Side-chain swaps in a nanobody against an OmpA-like domain-containing protein

The target is an OmpA-like domain-containing protein from an Acidobacteriota bacterium, possibly a single domain of it: MENIKLTIATLCIILIWAGHSFAQNPPKFDEFGDVNCEDEMARLDNLAVQLQTDPGTVGHIIVYGGRFGRRGEARARASRIKTYLVKTRGVDASRILTIDGGYRENLAVEIWMWPRSVGVPKASPTVELKDVRFKKGKIKKRDYYHCGEMY

The starting nanobody, numbered sequentially along the chain, is: QVQLVESGGGVVQPGRSLRLSCAASGSGSYIYNMGWYRQAPGKQRELVASIKIFSGKTNYADSVKGRFTISRDNSKNTMYLQMNSLKPEDTAVYYCYAEALPMGSPYPGETYEYWGQGTQVTVSS

Predicted complex (target, then binder):
Amino acid sequence: MENIKLTIATLCIILIWAGHSFAQNPPKFDEFGDVNCEDEMARLDNLAVQLQTDPGTVGHIIVYGGRFGRRGEARARASRIKTYLVKTRGVDASRILTIDGGYRENLAVEIWMWPRSVGVPKASPTVELKDVRFKKGKIKKRDYYHCGEMY
Amino acid sequence: QVQLVESGGGVVQPGRSLRLSCAASGSGSYIYNMGWYRQAPGKQRELVASIKIFSGKTNYADSVKGRFTISRDNSKNTMYLQMNSLKPEDTAVYYCYAEALPMGSPYPGETYEYWGQGTQVTVSS
């Protein structure tokens, strides 16, 4: 009798969890390279709208530096993206998290929009740091930290 | 363009179950909300169930709560409606529905609606 009760309770718990479980992670929201500023802002506008209409989700911005890019370009892009979403579009800062993606052949941005309960997406670099050949010269704050002059 | 194809409709007796499927295909847009609407003869089309793609949150009409379950399989880009304990009042044409944003440089708030051709569900003794 006790084994029967445990088996029934276990089956009910499994069915409840299976019926409630999220079968897979949400799909990637967007992915783009070093697009022009107007294109970047339009894609970020889509994210801002969907974050507003789907509360409880977090926008994860993974930024990858390029194999032949400038040192710091990915961090600058992540900062520019977060600043636009928070300051210009009014998204709560706690709902935009940036992730250092490491390196790819070219600068890239991945956007994932996940419920808080799902966790944090993993980066998928394709170039190891030892194989990166940074360009000489400093990043220009105007061009890398801002999207101000593109019309 | 997004294309939606329903399947799984049919004729069943009251108390039985059916499972509807909606396969989504196409490119140039990304779907953020999917659902099922139904329309019985002489009635207006009504929402049955919906699911938000990114949060997984579901919404159900009161008339189907506890009997119908919406789900999706993102790897197959397919949405399902499990319909249990079917009643004659559930008899209708069921339409798959999706809302999408264009990829690339869309204006904020611009959305597209997509509809399937519908599948008949008939519940009769």

All structures and effects on binding described here are computational predictions rather than measurements.

Trial 1 swaps binder Ser55 to Asn in CDR2, with Pro106 to Ser and Tyr112 to Lys in CDR3. Against the parent, meaning the best design so far, predicted binding is much weaker. Ser55 hydrogen-bonds to target Asp54, Pro106 grazes target Ala42, and Tyr112 has no stable partner. The variant cannot be placed reliably, so no single swap can be blamed.

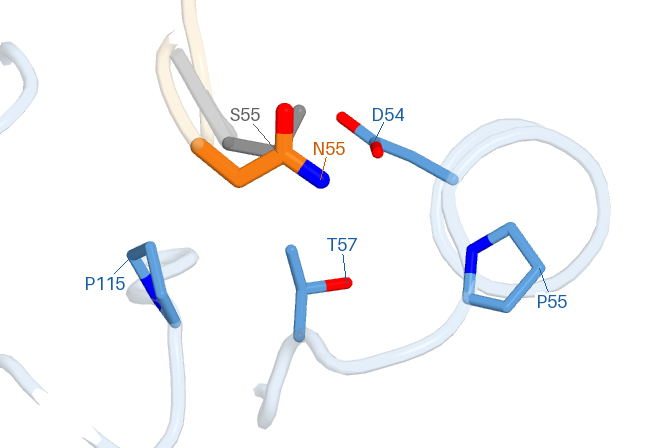
Ser55 to Asn is overlaid on the parent's pose near target Asp54, with the old side chain gray, the new one orange and target residues blue. Each close-up shows one of several predicted models, with close polar atoms joined by dashes; the text goes by what most predictions agree on, which may be fewer bonds.

Trial 2 swaps Tyr32 to Arg in CDR1, which is expected to weaken binding greatly. Tyr32 rests against target Gln50, whereas the variant has no dependable pose. A long, charged side chain may fit poorly here.

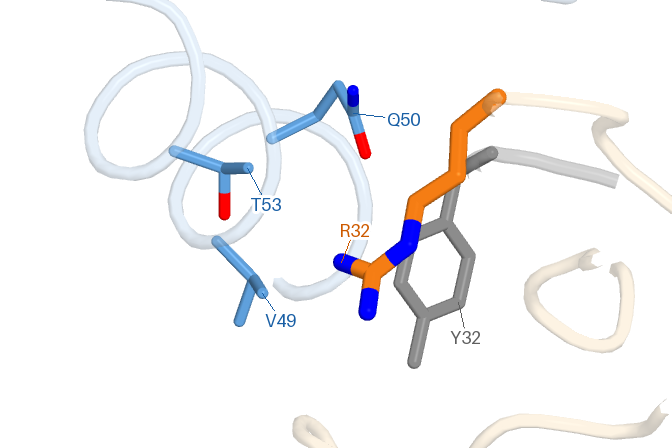
Tyr32 to Arg is shown with target Val49, Gln50 and Thr53.

Trial 3 combines Tyr32 to Phe with the CDR2 swaps Ile53 to Asn, Phe54 to Val and Lys57 to Arg. The set appears inconsequential for predicted binding and is not kept. Phe32 still meets target Gln50, Asn53 loses target Pro27, and position 57 stays peripheral. Phe54 lies against target Pro27, Phe29 and Met113; in a shifted pose, Val54 keeps Met113 and reaches target Pro26, Thr57, Trp114 and Pro115. These gains may offset the losses, which include framework hydrogen bonds to target Gln24.

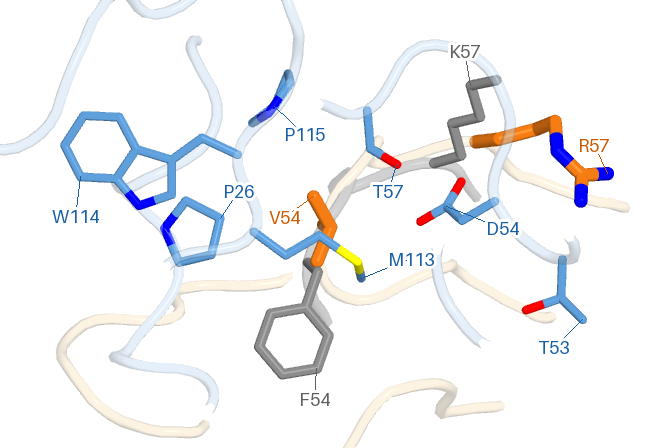
Phe54 to Val and Lys57 to Arg are shown with target Pro26, Thr53, Met113, Trp114 and Pro115.

Trial 4 swaps Tyr32 to Ser. In the modelled complex, the variant binds about as favorably as the parent, which is retained. Serine only brushes target Gln50, suggesting that the ring's packing there is dispensable.

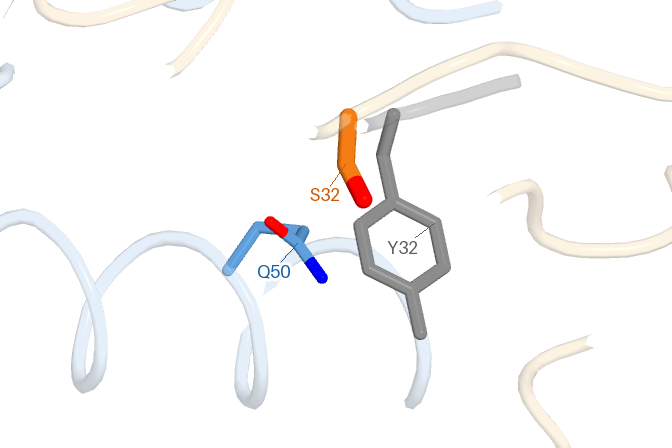
Tyr32 to Ser is shown beside target Gln50.

Trial 5 swaps Ile53 to Ser and Gly56 to Ser in CDR2, and Pro106 to Ser and Pro108 to Leu in CDR3. Relative to the parent, computed binding is much weaker. Ile53 contacts target Pro27 and Pro108 contacts target Asp45, while the other two touch little or nothing. Without a credible pose for the variant, the cause is unresolved.

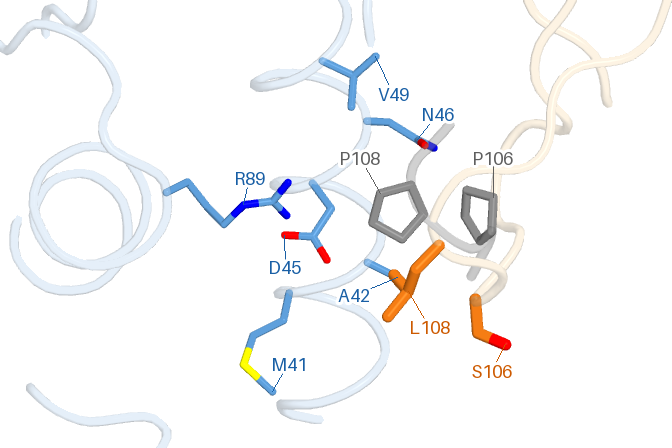
Pro108 to Leu and Pro106 to Ser are overlaid on the parent's pose near target Ala42, Asp45 and Asn46.

Trial 6 swaps Gly104 to Asn in CDR3, which is predicted to weaken binding. Gly104 skims Asp39 and Arg43 on a target helix, and the variant's placement is uncertain. The loop may need glycine's small size or backbone freedom.

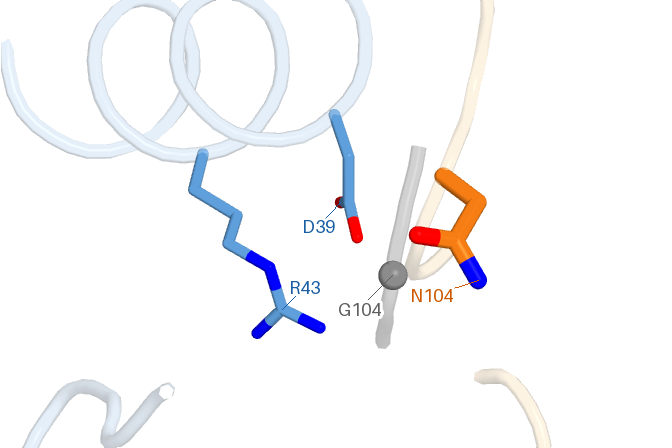
Gly104 to Asn is shown with target Asp39 and Arg43.

Trial 7 swaps Lys52 to Arg and Lys57 to Thr in CDR2, and Met103 to Arg in CDR3. The set appears beneficial to predicted binding, and the variant becomes the parent. Where Lys52 simply lies against target Asp54, Arg52 forms a salt bridge with it, hydrogen-bonds to target Gln50 and contacts target Thr53. Arg103 turns a glancing contact with target Asp30 into a salt bridge, despite the like charge of target Arg43 nearby. Binder Thr57 remains marginal. Pairing with the two carboxylates plausibly explains the gain, although no swap is tested alone.

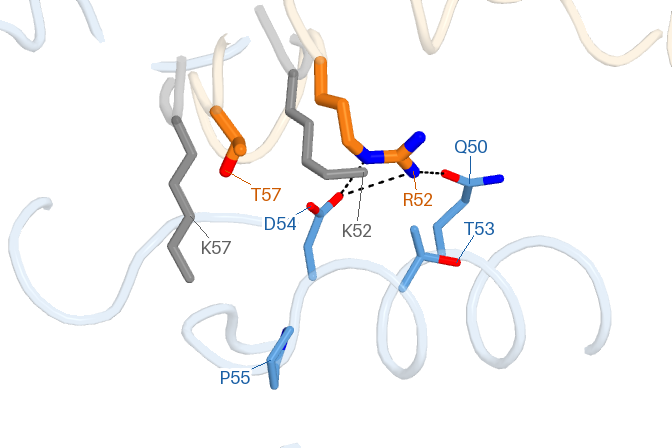
Lys52 to Arg and Lys57 to Thr are shown with target Gln50, Thr53, Asp54 and Pro55.

Trial 8 swaps Tyr32 to His. The modelled variant binds about as well as the parent and is not carried forward. Histidine preserves the packing against target Gln50. Binder Leu101 gains contact with that glutamine and the Gly109 backbone bonds to target Asn46, without evident benefit.

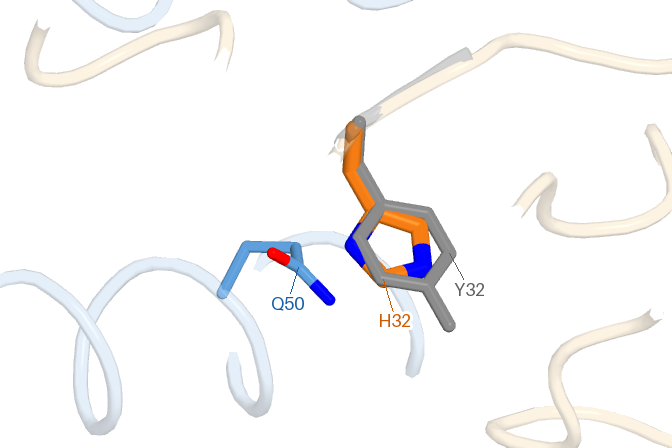
Tyr32 to His is shown beside target Gln50.

Trial 9 swaps Ile53 to Val, Phe54 to Leu and Ser55 to Arg. Compared with the parent, predicted binding is much weaker. The original residues cover the target's nonpolar Pro27, Phe29 and Met113 and hydrogen-bond to its Asp54. The variant has no trustworthy pose, perhaps because this stretch of CDR2 no longer matches that surface.

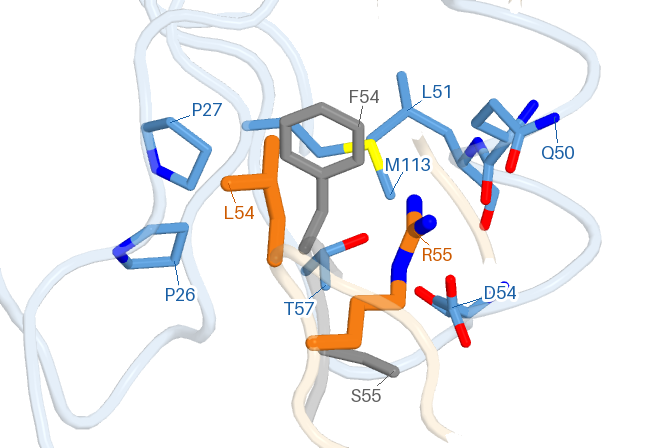
Phe54 to Leu and Ser55 to Arg are overlaid on the parent's pose near target Pro27, Asp54 and Met113.

Trial 10 swaps Phe54 to Tyr, which is expected to leave binding essentially unchanged, and the parent stays. Both rings contact target Pro27, Phe29 and Met113, so the added hydroxyl seems tolerated but unhelpful.

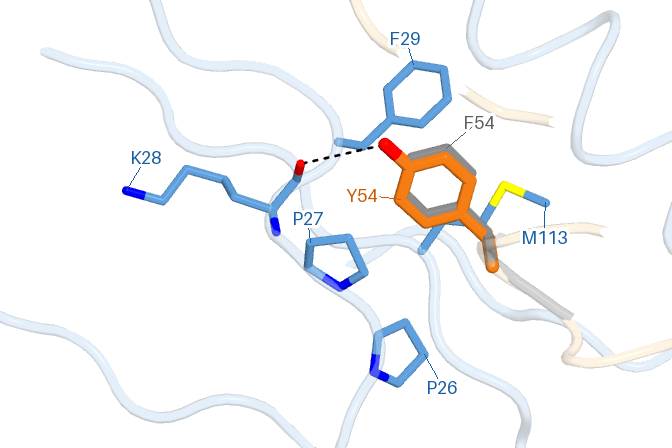
Phe54 to Tyr is shown with target Pro27, Phe29 and Met113.

Trial 11 swaps Tyr30 to Ile in CDR1. This appears strongly beneficial to predicted binding and is carried forward. Both residues contact target Phe29 and Asp30, so their partners alone do not explain the gain. Elsewhere, Leu101 regains target Gln50 and the Pro102 backbone hydrogen-bonds to target Asn46. The compact, branched isoleucine may let CDR3 settle more closely.

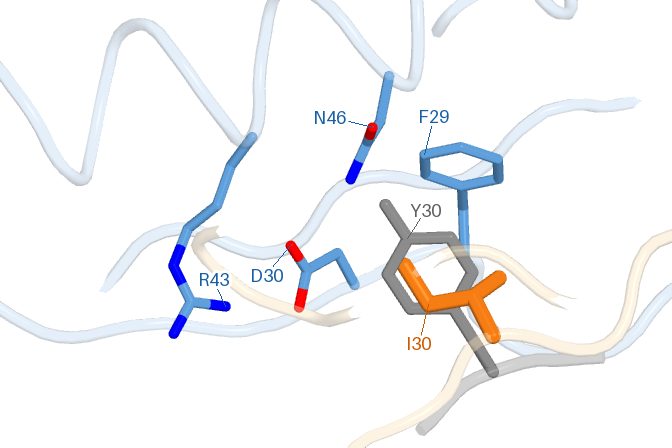
Tyr30 to Ile is shown with target Phe29, Asp30, Arg43 and Asn46.

Trial 12 swaps Tyr32 to Asn, Arg52 to Leu, Pro102 to Ala and Gly104 to Asp. In the model, the variant binds far less favorably than the parent. Its pose is undetermined, but leucine cannot reproduce the bonds from Arg52 to target Gln50 and Asp54, and Asp104 would bring a like charge near target Asp39. Either could contribute.

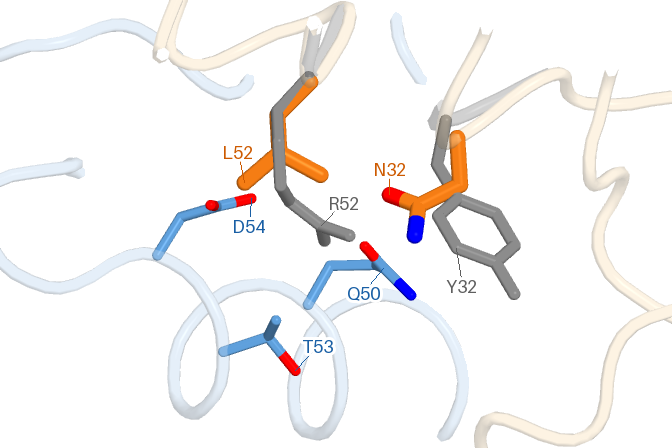
Arg52 to Leu and Tyr32 to Asn are overlaid on the parent's pose near target Gln50, Thr53 and Asp54.

Trial 13 swaps Tyr32 to His again, now alongside Ile30. Against the parent, computed binding is about equivalent, and the swap is not kept. His32 adds a hydrogen bond to its packing against target Gln50, and the Gly109 backbone bonds to target Asn46. Extra hydrogen bonds need not help, possibly because they replace bonds to water.

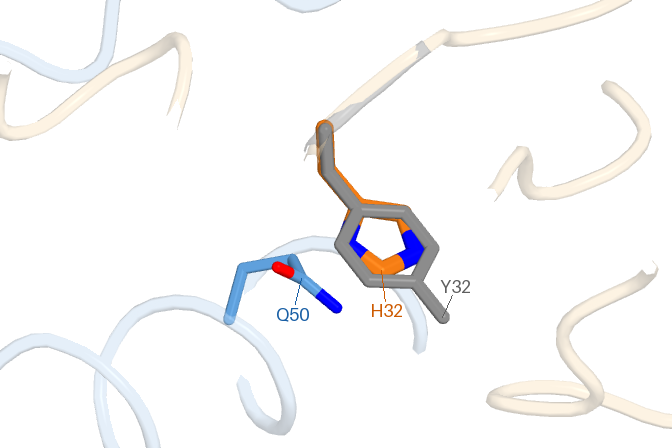
Tyr32 to His is shown with target Gln50.

Trial 14 swaps Ile30 to Thr, Tyr32 to Leu, Phe54 to Gln and Pro102 to Lys, which together are predicted to weaken binding. Thr30 and Gln54 hydrogen-bond to the target backbone at Phe29 and Pro27, respectively, and Leu32 contacts target Phe29 and Gln50. However, the pose shifts, position 102 loses its bond to target Asn46, and Arg52 no longer packs against target Thr53 and Asp54. The new polar contacts seem not to repay these losses.

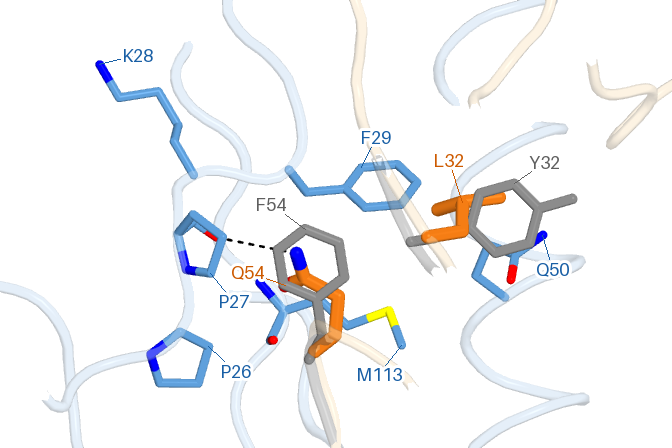
Phe54 to Gln and Tyr32 to Leu are shown near target Pro27, Phe29, Gln50 and Met113, with the parent overlaid on the new pose.

Trial 15 swaps Tyr32 to His, Ile53 to Val, Pro102 to Asn and Pro108 to Phe. The combination appears beneficial to modelled binding and gives the next parent. His32 hydrogen-bonds to target Gln50, Val53 keeps target Pro27, and Asn102 keeps the backbone bond to target Asn46. Pro108 has no stable contact in the outgoing parent, whereas Phe108 lies across Glu38, Met41, Ala42 and Asp45 of the target helix. This added coverage is a plausible source of the gain, though it is not isolated.

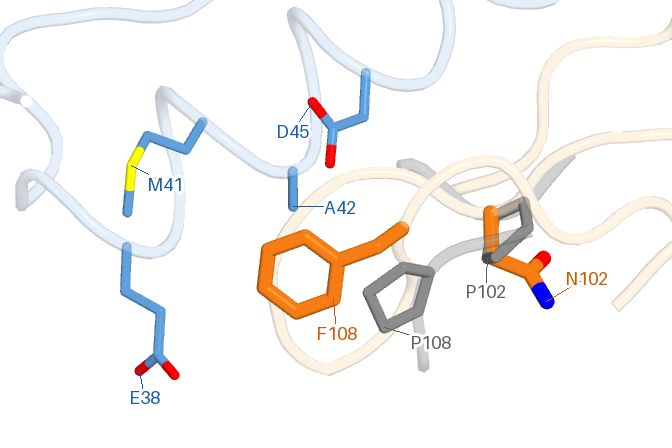
Pro108 to Phe and Pro102 to Asn are shown with target Glu38, Met41, Ala42 and Asp45.

Trial 16 swaps Phe54 to Leu alone. In the computed complex, the variant binds far less favorably than the parent. The ring against target Pro27, Phe29 and Met113 is gone, and no reliable pose remains. Shape therefore seems to matter beyond hydrophobicity; valine is tolerated in trial 3, but with other swaps and a shifted pose.

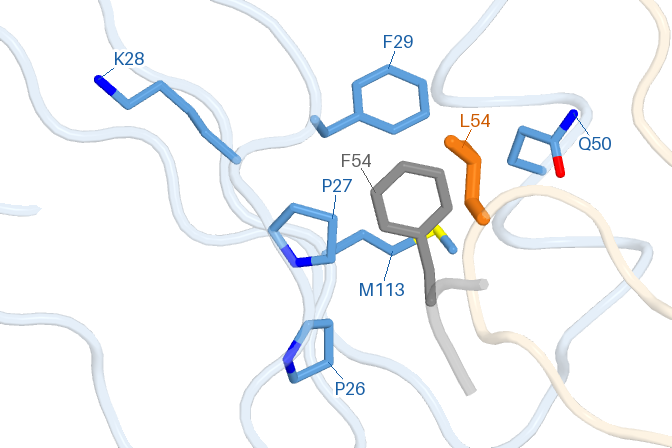
Phe54 to Leu is shown with target Pro27, Phe29 and Met113.

Trial 17 swaps Ser55 to Leu. Relative to the parent, predicted binding is about equivalent, and serine stays. Leucine loses the hydrogen bond to target Asp54 but still rests against it and reaches target Thr57 and Pro115, apparently an even exchange.

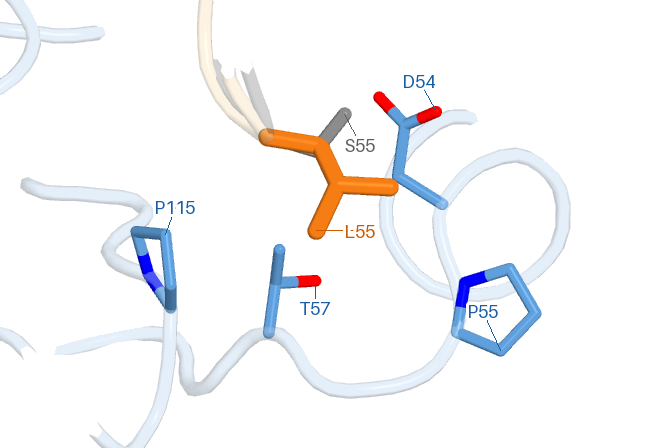
Ser55 to Leu is shown with target Asp54, Thr57 and Pro115.

Trial 18 swaps Phe54 to Trp, Gly104 to Met and Phe108 to Leu, which together are expected to weaken binding greatly. Trp54 retains the old contacts, adds target Pro26 and bonds to the backbone of target Pro27, while Met104 packs against target Asp39. Leu108 keeps target Asp45 and gains Val49 but leaves Glu38, Met41 and Ala42, and binder His32 loses its hydrogen bond. Reduced helix coverage or crowding at position 54 or 104 could be responsible.

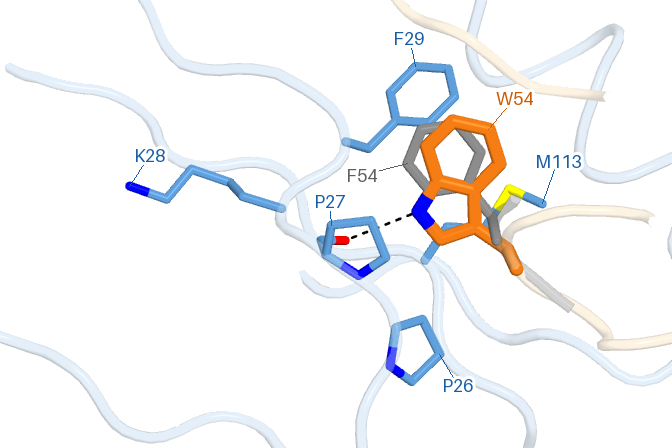
Phe54 to Trp is shown with target Pro26, Pro27, Phe29 and Met113.

The best design is that of trial 15, which has a confidently modelled interface and is predicted to bind much more strongly than the start. It carries Tyr30 to Ile, Tyr32 to His, Lys52 to Arg, Ile53 to Val, Lys57 to Thr, Pro102 to Asn, Met103 to Arg and Pro108 to Phe.

Its sequence is: QVQLVESGGGVVQPGRSLRLSCAASGSGSIIHNMGWYRQAPGKQRELVASIRVFSGTTNYADSVKGRFTISRDNSKNTMYLQMNSLKPEDTAVYYCYAEALNRGSPYFGETYEYWGQGTQVTVSS

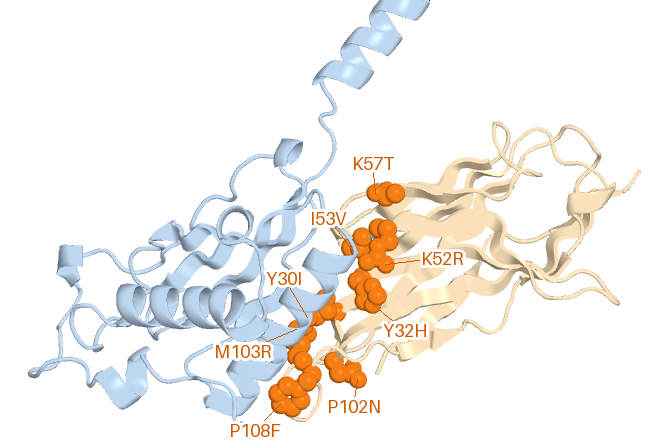
The final complex is shown with the target pale blue, the binder pale orange and side chains that differ from the start as orange spheres.

For this target, the predictions favor well-fitted nonpolar side chains combined with charge pairs. Binder Ile30, against target Phe29 and Asp30, is the clearest single gain. Phe or Tyr at binder position 54 suits target Pro27, Phe29 and Met113, with Ile or Val beside it at 53. Arg52 and Arg103 pair with target Asp54 and Asp30, and Phe108 covers the target helix, although support for these three comes from combined swaps. Binder Leu101 and CDR3 backbone bonds to target Asp39 and Asn46 extend the interface.

Binder position 32 is more permissive, accepting Tyr, His or Ser, and position 55 accepts Ser or Leu. The predictions disfavor Arg at 32 and Leu at 54. They also favor keeping Gly104, since every variant that replaces it fares worse, though only Asn is tested alone.